# Antibody Fv mutations at the interface with a carboxymuconolactone decarboxylase family protein

The target was a carboxymuconolactone decarboxylase family protein from Alphaproteobacteria.

Target sequence: MARYREITLAEMTPDQRRVHDLIVAGRRGRFGGPFQLLIRAPEICEHAAKLGEHLRWGTSLPDRLSELAIVTTAQFWRAQYEWYAHAPLAEKAGVPAAAIEAIRRGDTPSFELKDEALVYRVCTDLFKTRRLSDTTFNEAVTTLGETGLTEVIAIIGYYTLIGNILNVFRVAVPEGTTPPFPE

Starting Fv, with heavy (HC) and light (LC) chains each numbered sequentially: VH: QVQLVQSGAEVKKPGASVKVSCKASGYTFTDYRMNWVRQATGQGLEWMGWMVIEYDLTGYAQKFQGRVTMTRNTSISTAYMELSSLRSEDTAVYYCARQDGEDEDDDDYALTVWGQGTTVTVSS VL: QSVLTQPPSVSAAPGQKVTISCSGSSSIIGKDGIYWYQQLPGTAPKLLIYSTNKRDSGIPDRFSGSKSGTSATLGITGLQTGDEADYYCGTSDYREFLTHVFGGGTKLTVL

The predicted pose of the binder on its target:
């Protein structure tokens, strides 16, 4: 059962309205999802919206690698809505469907492309050990550059924040869809 | 059927204003963003701005800031574009166009339904 | 300011294939899809292709779109005399808020 009520436009304070309008005018084109929760803290919501816009649409990474990092992060946190929203985007961006399903199950996926395997390893090493080995760090810089590695790390951290918001407030997938993870 | 019907041709003198209407039918007017695009004779398409109908929220191209005002009347499903301080280079056909695809996917902001166009002629 | 560059004209005979290019900078947007519009003489533009390679409802599959780097291409096979029109590419720009950018247009003549 969700722990939140959607805030209507009529109920918004002037600051909430301003941030709502910024999000609608931006790349997302609409207000919803995790921003329904974040709007409770409009200054945080504003910064999160801008950072997330950059991480979705402004990085040096191909969408394939960004979405792989996002779905891997969503699975680690078992964030139902985050996975629901991003698994289709990962497949559209070219992440192999078999790999996405393996990630969902908590199994180790198989990648033919080395950059996919690397991004997955960066994610899982951070979650498992809270560090990267010198070997993984050097490979990541060689494959992605310092900028690309920084962007992957930022994606992991950002979608951890979003996953935590979604999980604490118990945001569900839409009615009629199957939740991707066990309760 | 989804349709946008615009007001008729206008002839204006330099310095005047023009207000073009765009009446929507066949869909829920407040669910979609309306755009305005103009085209001078023999020239390309030029985006002027949009309005999020539901929220009465506008975004204008920098070139038109201060001269353009977009409004709507939701009770009659009609959008308006007013352009002030007209000059000869404002002579063009003006189109309203409905924008679809306001989801988080990065590929879906196309202008899917267009009005028939309104010719505005600015001459002394 | 993003500039989308199209050839001013292309021509081909009925039944043949033609391509129309659209190029621009990736520095502002980089990842957004490309739209293609057809404008028949004396009419409003009509959407053909959105999201770079997806046909709008009712558009025949002889129209196709693709993108490589910062260059997009509209392909038209089996040319018909009714395809004679101006063709515009477009994309979105999000630096401050959502805006739309169009190419200069390409006149297709079917000879």
């Amino acid at each position: 059962m969700a722990r939140y009520r959607e805030i209507t436009l009529a109920e918004m304070t002037p600051d909430q309205r301003r941030v709502h309008d910024l999000i609608v005018a931006g790349r997302r084109g609409r207000f919803g999802g995790p921003f329904q929760l974040l709007i409770r803290a409009p200054e945080i919501c504003e910064h999160a919206a801008k950072l997330g816009e950059h991480l979705r649409w402004g990085t040096s990474l191909p969408d394939r690698l960004s979405e792989l990092a996002i779905v891997t992060t969503a699975q680690f946190w078992r964030a139902q809505y985050e996975w629901y929203a991003h698994a289709p985007l990962a497949e559209k961006a070219g992440v192999p469907a078999a790999a996405i399903e393996a990630i969902r199950r908590g199994d180790t996926p198989s990648f033919e492309l080395k950059d996919e395997a690397l991004v997955y390893r960066v994610c899982t090493d951070l979650f498992k050990t809270r560090r990267l080995s010198d070997t993984t760090f050097n490979e990541a810089v060689t494959t992605l550059g310092e900028t690309g590695l920084t962007e992957v790390i930022a994606i992991i951290g950002y979608y951890t924040l979003i996953g935590n918001i979604l999980n604490v407030f118990r945001v569900a997938v839409p009615e009629g869809t199957t939740p991707p993870f066990p309760e | 059927q989804v349709q946008l019907v615009q007001s008729g041709a206008e002839v204006k003198k330099p310095g005047a204003s023009v207000k073009v209407s765009c009446k929507a039918s066949g869909y829920t007017f407040t669910d979609y963003r309306m755009n305005w695009v103009r085209q001078a004779t023999g020239q390309g398409l030029e985006w002027m701005g949009w309005m999020v109908i539901e929220y009465d929220l506008t975004g204008y191209a920098q070139k038109f800031q201060g001269r353009v005002t977009m409004t709507r009347n939701t009770s009659i499903s009609t959008a308006y574009m007013e352009l002030s301080s007209l000059r000869s280079e404002d002579t063009a056909v003006y189109y309203c166009a409905r924008q679809d695809g306001e989801d988080e996917d990065d590929d879906d902001y196309a202008l899917t339904v267009w009005g028939q166009g309104t010719t505005v002629t600015v001459s002394s | 300011q993003s500039v989308l560059t199209q050839p001013p004209s292309v021509s081909a005979a009925p039944g043949q294939k033609v391509t129309i290019s659209c190029s621009g900078s990736s520095s502002i947007i980089g990842k957004d899809g490309i739209y293609w519009y057809q404008q028949l003489p004396g009419t409003a533009p009509k959407l053909l292709i959105y999201s770079t390679n997806k046909r709008d409802s009712g558009i025949p599959d002889r129209f196709s779109g693709s993108k490589s780097g910062t260059s997009a291409t509209l392909g038209i096979t089996g040319l018909q005399t009714g395809d004679e029109a101006d063709y515009y590419c477009g994309t979105s720009d999000y630096r401050e808020f959502l805006t739309h950018v169009f190419g200069g247009g390409t006149k297709l003549t079917v000879l």

All structures and binding effects described here are computational predictions that remain to be tested in the laboratory.

## CDR-H2 and the light-chain contacts

HC Leu57→Arg replaced a CDR-H2 leucine that lay against target Asp21 and Val24. The variant ranked far worse than the starting design, which remained the template. It could not be placed reliably on the target. Although arginine might have paired with Asp21, its long, charged side chain was probably a poor substitute for leucine beside the nonpolar Val24.

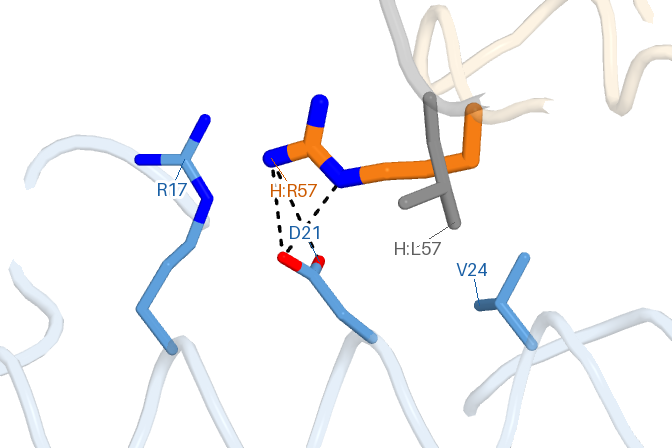
HC Leu57→Arg with target Arg17, Asp21 and Val24, showing the old side chain in gray, the new one in orange and target residues in blue. The close-ups each come from a single predicted structure, whose polar contacts are dashed; only those that persist from model to model count as bonds in the text.

LC Lys31→Leu changed a CDR-L1 lysine that rested on target Trp57, hydrogen-bonded to Thr59 and the Leu61 backbone, and formed a salt bridge with Asp63. Predicted affinity fell steeply, and no dependable binding mode emerged. Leucine offers a hydrocarbon surface but lacks the reach and amino group that this polar site appears to need.

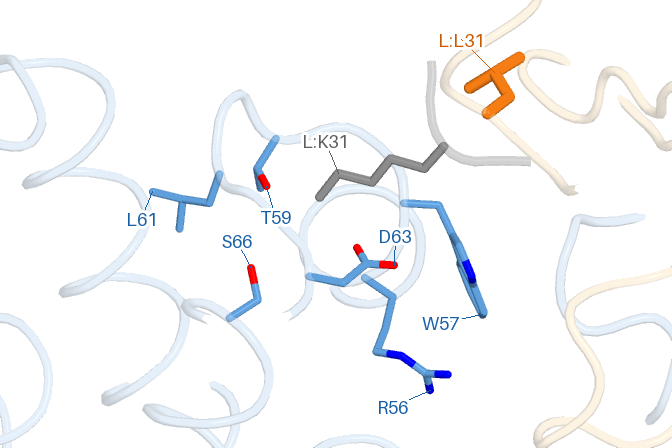
LC Lys31→Leu superimposed on the template pose, with target Trp57, Thr59, Leu61 and Asp63.

HC Leu57→Pro altered the leucine over target Asp21 and Val24, and the variant ranked worse. Proline touched only Asp21. Elsewhere, HC Glu104 and Asp105 gained salt bridges to target Arg30, while LC Phe97 and Leu98 lost contact with target Ala25. Together with the arginine result, this suggested that leucine's nonpolar cover of Val24 helps seat the antibody on this target helix.

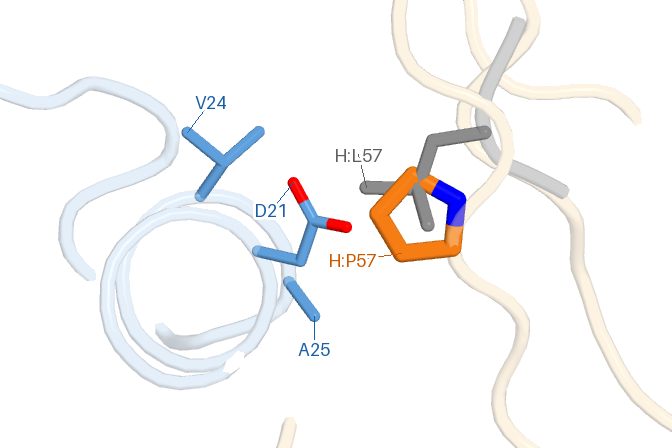
HC Leu57→Pro with target Asp21, Val24 and Ala25.

LC Tyr94→Glu exchanged a CDR-L3 ring lying against target Arg27 for a carboxylate. This variant ranked far below the template, and its position on the target was uncertain. A possible charge pair with arginine apparently could not replace the broad packing surface of tyrosine.

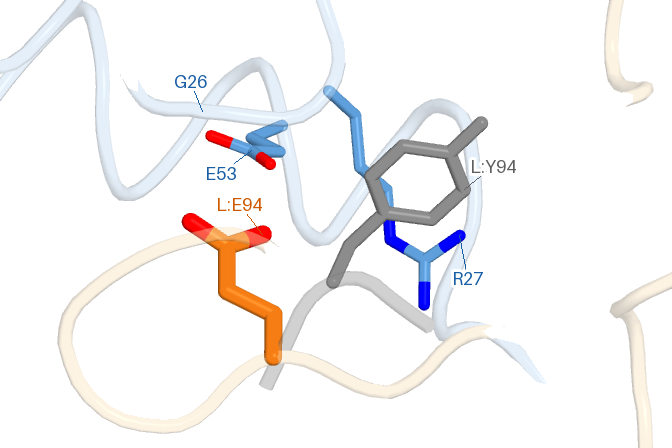
LC Tyr94→Glu with target Gly26, Arg27 and Glu53.

## CDR-H3 and CDR-L3

HC Glu104→Trp replaced the CDR-H3 salt-bridge partner of target Arg56. Predicted affinity fell. The tryptophan settled against target Tyr81 and Ala85 instead, and HC Tyr109 lost a hydrogen bond to target Arg27. The bulky ring may have drawn the loop toward a less favorable surface.

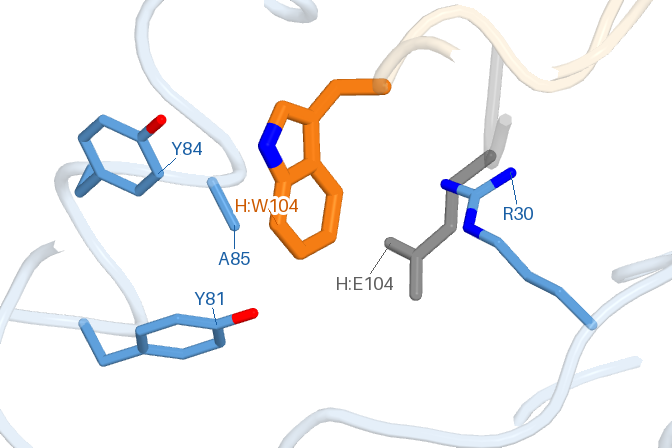
HC Glu104→Trp with target Arg30, Tyr81, Tyr84 and Ala85, the template overlaid on the new pose.

HC Asp106→Asn + LC Leu98→Val changed an aspartate that grazed target Arg27 and a leucine whose backbone hydrogen-bonded to that of target Ala25. The pair ranked worse. HC Asn106 only brushed target Trp57, while LC Val98 kept the backbone bond and added contact with target Gly26. HC Tyr109 again lost a hydrogen bond to target Arg27. These small changes did not clearly explain the decline, and neither mutation could be singled out.

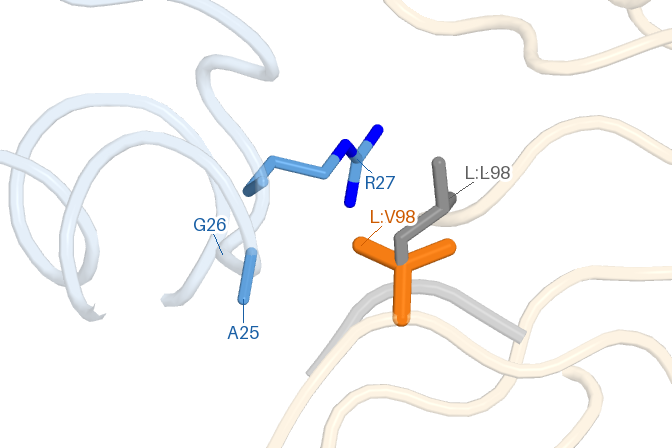
LC Leu98→Val with target Ala25, Gly26 and Arg27.

HC Asp105→Ile put a branched hydrocarbon where aspartate had touched target Leu89. The result was a fall in predicted affinity. Isoleucine met target Ala85 instead, the bridge from HC Glu104 to target Arg56 broke, and HC Tyr109 lost packing and a hydrogen bond with target Arg27. As with tryptophan next door, a new hydrophobic contact seemed to come at the expense of the loop's existing fit.

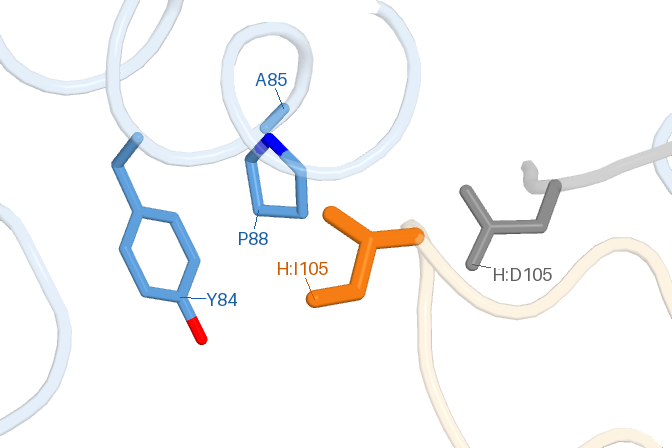
HC Asp105→Ile with target Tyr84, Ala85 and Pro88, the template overlaid on the new pose.

HC Tyr109→Phe removed the hydroxyl from a residue that lay against target Arg27 and hydrogen-bonded to its side chain and backbone. Predicted affinity rose, and the variant became the template. The ring stayed on Arg27, HC Asp103 reached target Arg30, and HC Glu104 formed a main-chain hydrogen bond with target Arg28. The hydroxyl's bonds may not have repaid the cost of removing it from water, or may have restrained the loop from a better fit.

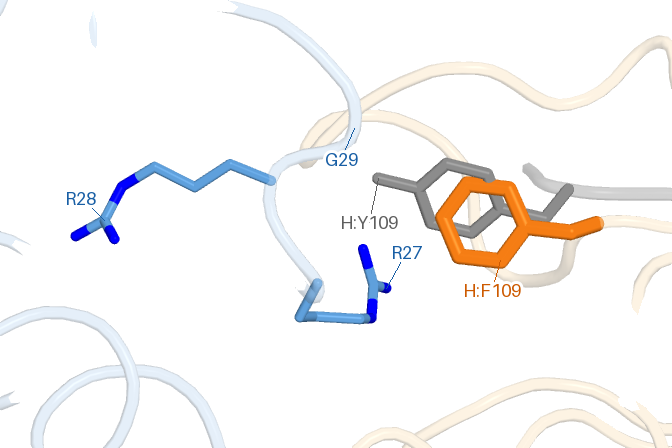
HC Tyr109→Phe with target Arg27, Arg28 and Gly29.

HC Glu104→Pro + LC Ser92→Val replaced a glutamate that engaged target Arg56, Trp57 and the Arg28 backbone, along with a serine that made no consistent target contact. The variant ranked better, and both mutations were carried forward. Proline nestled against target Arg28, while valine likewise lacked a lasting contact. HC Asp105 took over the salt bridge to target Arg56 and touched Leu89, although HC Asp103 lost target Arg30 and HC Asp107 lost its bridge to target Lys92. Proline may have stiffened the loop in a useful shape, but its contribution could not be separated from that of valine.

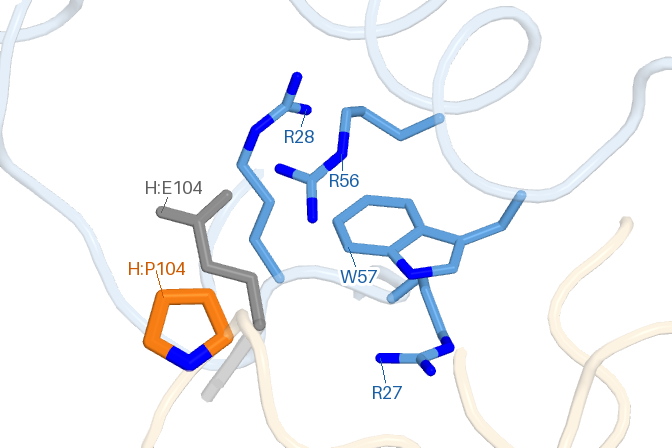
HC Glu104→Pro with target Arg27, Arg28, Arg56 and Trp57.

## The basic residues of CDR-L1 and CDR-H1

LC Lys31→Tyr substituted an aromatic ring for the lysine contacting target Trp57, Thr59, Leu61 and Asp63. It ranked worse than the updated template. Tyrosine made only glancing contact with Trp57 and reproduced none of the polar bonds. Like the leucine variant, this pointed to a need for a long, positively charged donor.

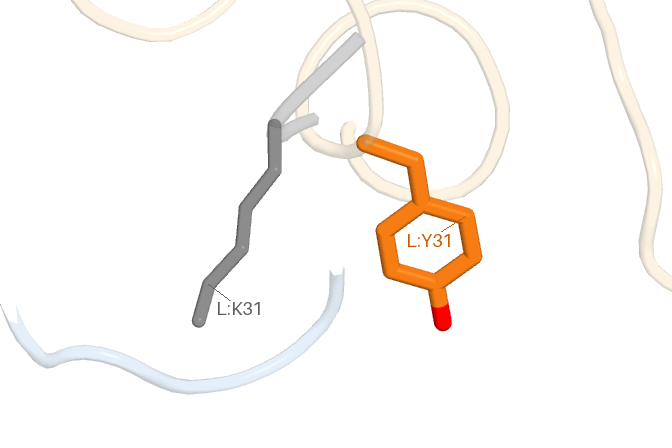
LC Lys31→Tyr, the template overlaid on the new pose, with no target residue near enough to draw.

HC Arg33→Glu reversed the charge of a CDR-H1 residue that hydrogen-bonded to the backbone of target Val24. Predicted affinity fell sharply. Glutamate found no stable partner, probably because its carboxylate cannot donate a hydrogen bond to a backbone carbonyl as arginine can.

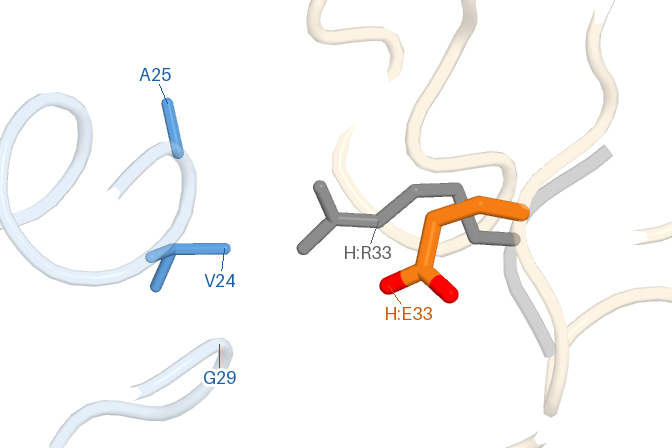
HC Arg33→Glu with target Val24, Ala25 and Gly29.

## The CDR3 loops around target Arg27 and Trp57

HC Asp105→Asn + LC Tyr94→Gly neutralized the aspartate contacting target Arg56 and Leu89 and removed a ring that now lay against target Arg27, Glu53 and Trp57. The tyrosine had also hydrogen-bonded to the Trp57 backbone. This combination ranked worse. The antibody shifted, leaving asparagine on target Pro88, glycine scarcely in contact, and HC Pro104 away from target Arg28. Loss of the salt bridge, the aromatic packing or both could have been responsible.

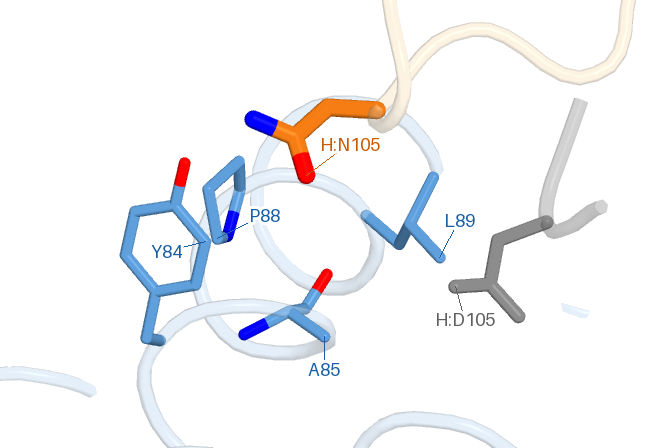
HC Asp105→Asn with target Tyr84, Ala85, Pro88 and Leu89, the template overlaid on the new pose.

HC Gly101→Leu added a side chain at a CDR-H3 position with no persistent target contact. Predicted affinity rose, making this the new template. Leucine made no lasting contact either, but HC Arg33 gained a hydrogen bond to the target Gly29 backbone, HC Glu102 packed against that same glycine, and HC Pro104 reached target Trp57. The benefit was probably indirect, with replacement of a flexible glycine favoring a loop shape that fitted the target.

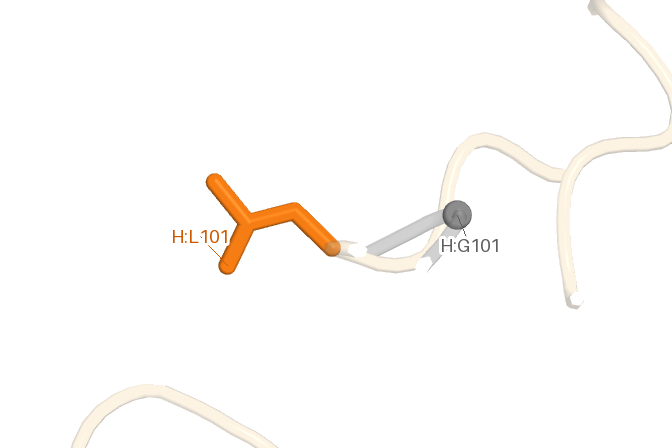
HC Gly101→Leu, the template overlaid on the new pose, with no target residue near enough to draw.

LC Glu96→Gly + LC Leu98→Val changed a glutamate that skimmed target Lys50 and a leucine that bonded to the target Ala25 backbone and now touched Arg27. The variant ranked worse, and the template was retained. Glycine stayed marginally near Lys50, while valine kept the backbone bond but traded Arg27 for Gly26. HC Glu102 lost its contacts with target Gly29 and Arg30, and HC Pro104 lost a backbone hydrogen bond to target Arg27. The shorter valine may have supported this target loop less well, but it was never tested alone.

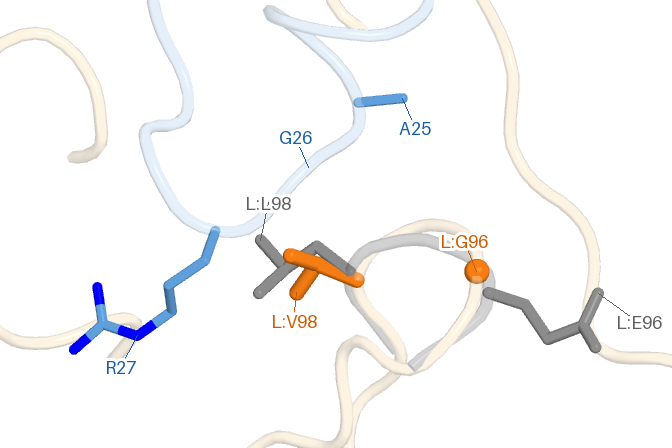
LC Glu96→Gly + LC Leu98→Val with target Ala25, Gly26 and Arg27.

## The interface as a whole

The best design carried HC Gly101→Leu + HC Glu104→Pro + HC Tyr109→Phe + LC Ser92→Val. It ranked far better than the starting Fv, and its interface was predicted with confidence.

Final sequence: VH: QVQLVQSGAEVKKPGASVKVSCKASGYTFTDYRMNWVRQATGQGLEWMGWMVIEYDLTGYAQKFQGRVTMTRNTSISTAYMELSSLRSEDTAVYYCARQDLEDPDDDDFALTVWGQGTTVTVSS VL: QSVLTQPPSVSAAPGQKVTISCSGSSSIIGKDGIYWYQQLPGTAPKLLIYSTNKRDSGIPDRFSGSKSGTSATLGITGLQTGDEADYYCGTVDYREFLTHVFGGGTKLTVL

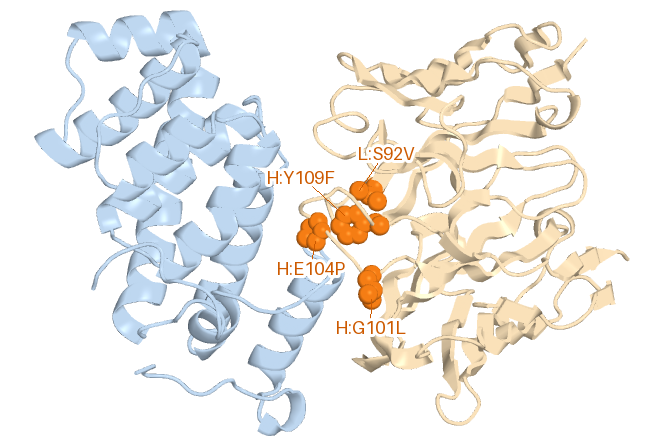
The final complex, with the target in pale blue, the antibody in pale orange and side chains that differ from the start as orange spheres.

The predictions favored a binder that surrounds target Arg27 with aromatic rings at HC 109 and LC 94, with phenylalanine preferred to tyrosine at the former. In the final model, HC Asp107 and LC Asp32 also paired with this arginine. Long, positively charged donors were favored at HC Arg33, for the backbone of target Val24 and Gly29, and at LC Lys31, for target Thr59, Leu61 and Asp63. Target Val24 suited nonpolar cover from HC Leu57, alongside HC Val52 and Tyr55.

In CDR-H3, the predictions favored residues likely to limit flexibility, namely leucine at HC 101 and proline at HC 104 (tested only with LC Val92), with HC Asp105 bridging to target Arg56. They disfavored tryptophan at HC 104, isoleucine at HC 105, arginine or proline at HC 57, and removal of the LC 94 ring or the positive charges at HC 33 and LC 31. Despite the target's many arginines, adding acidic residues at the expense of existing contacts lowered predicted affinity.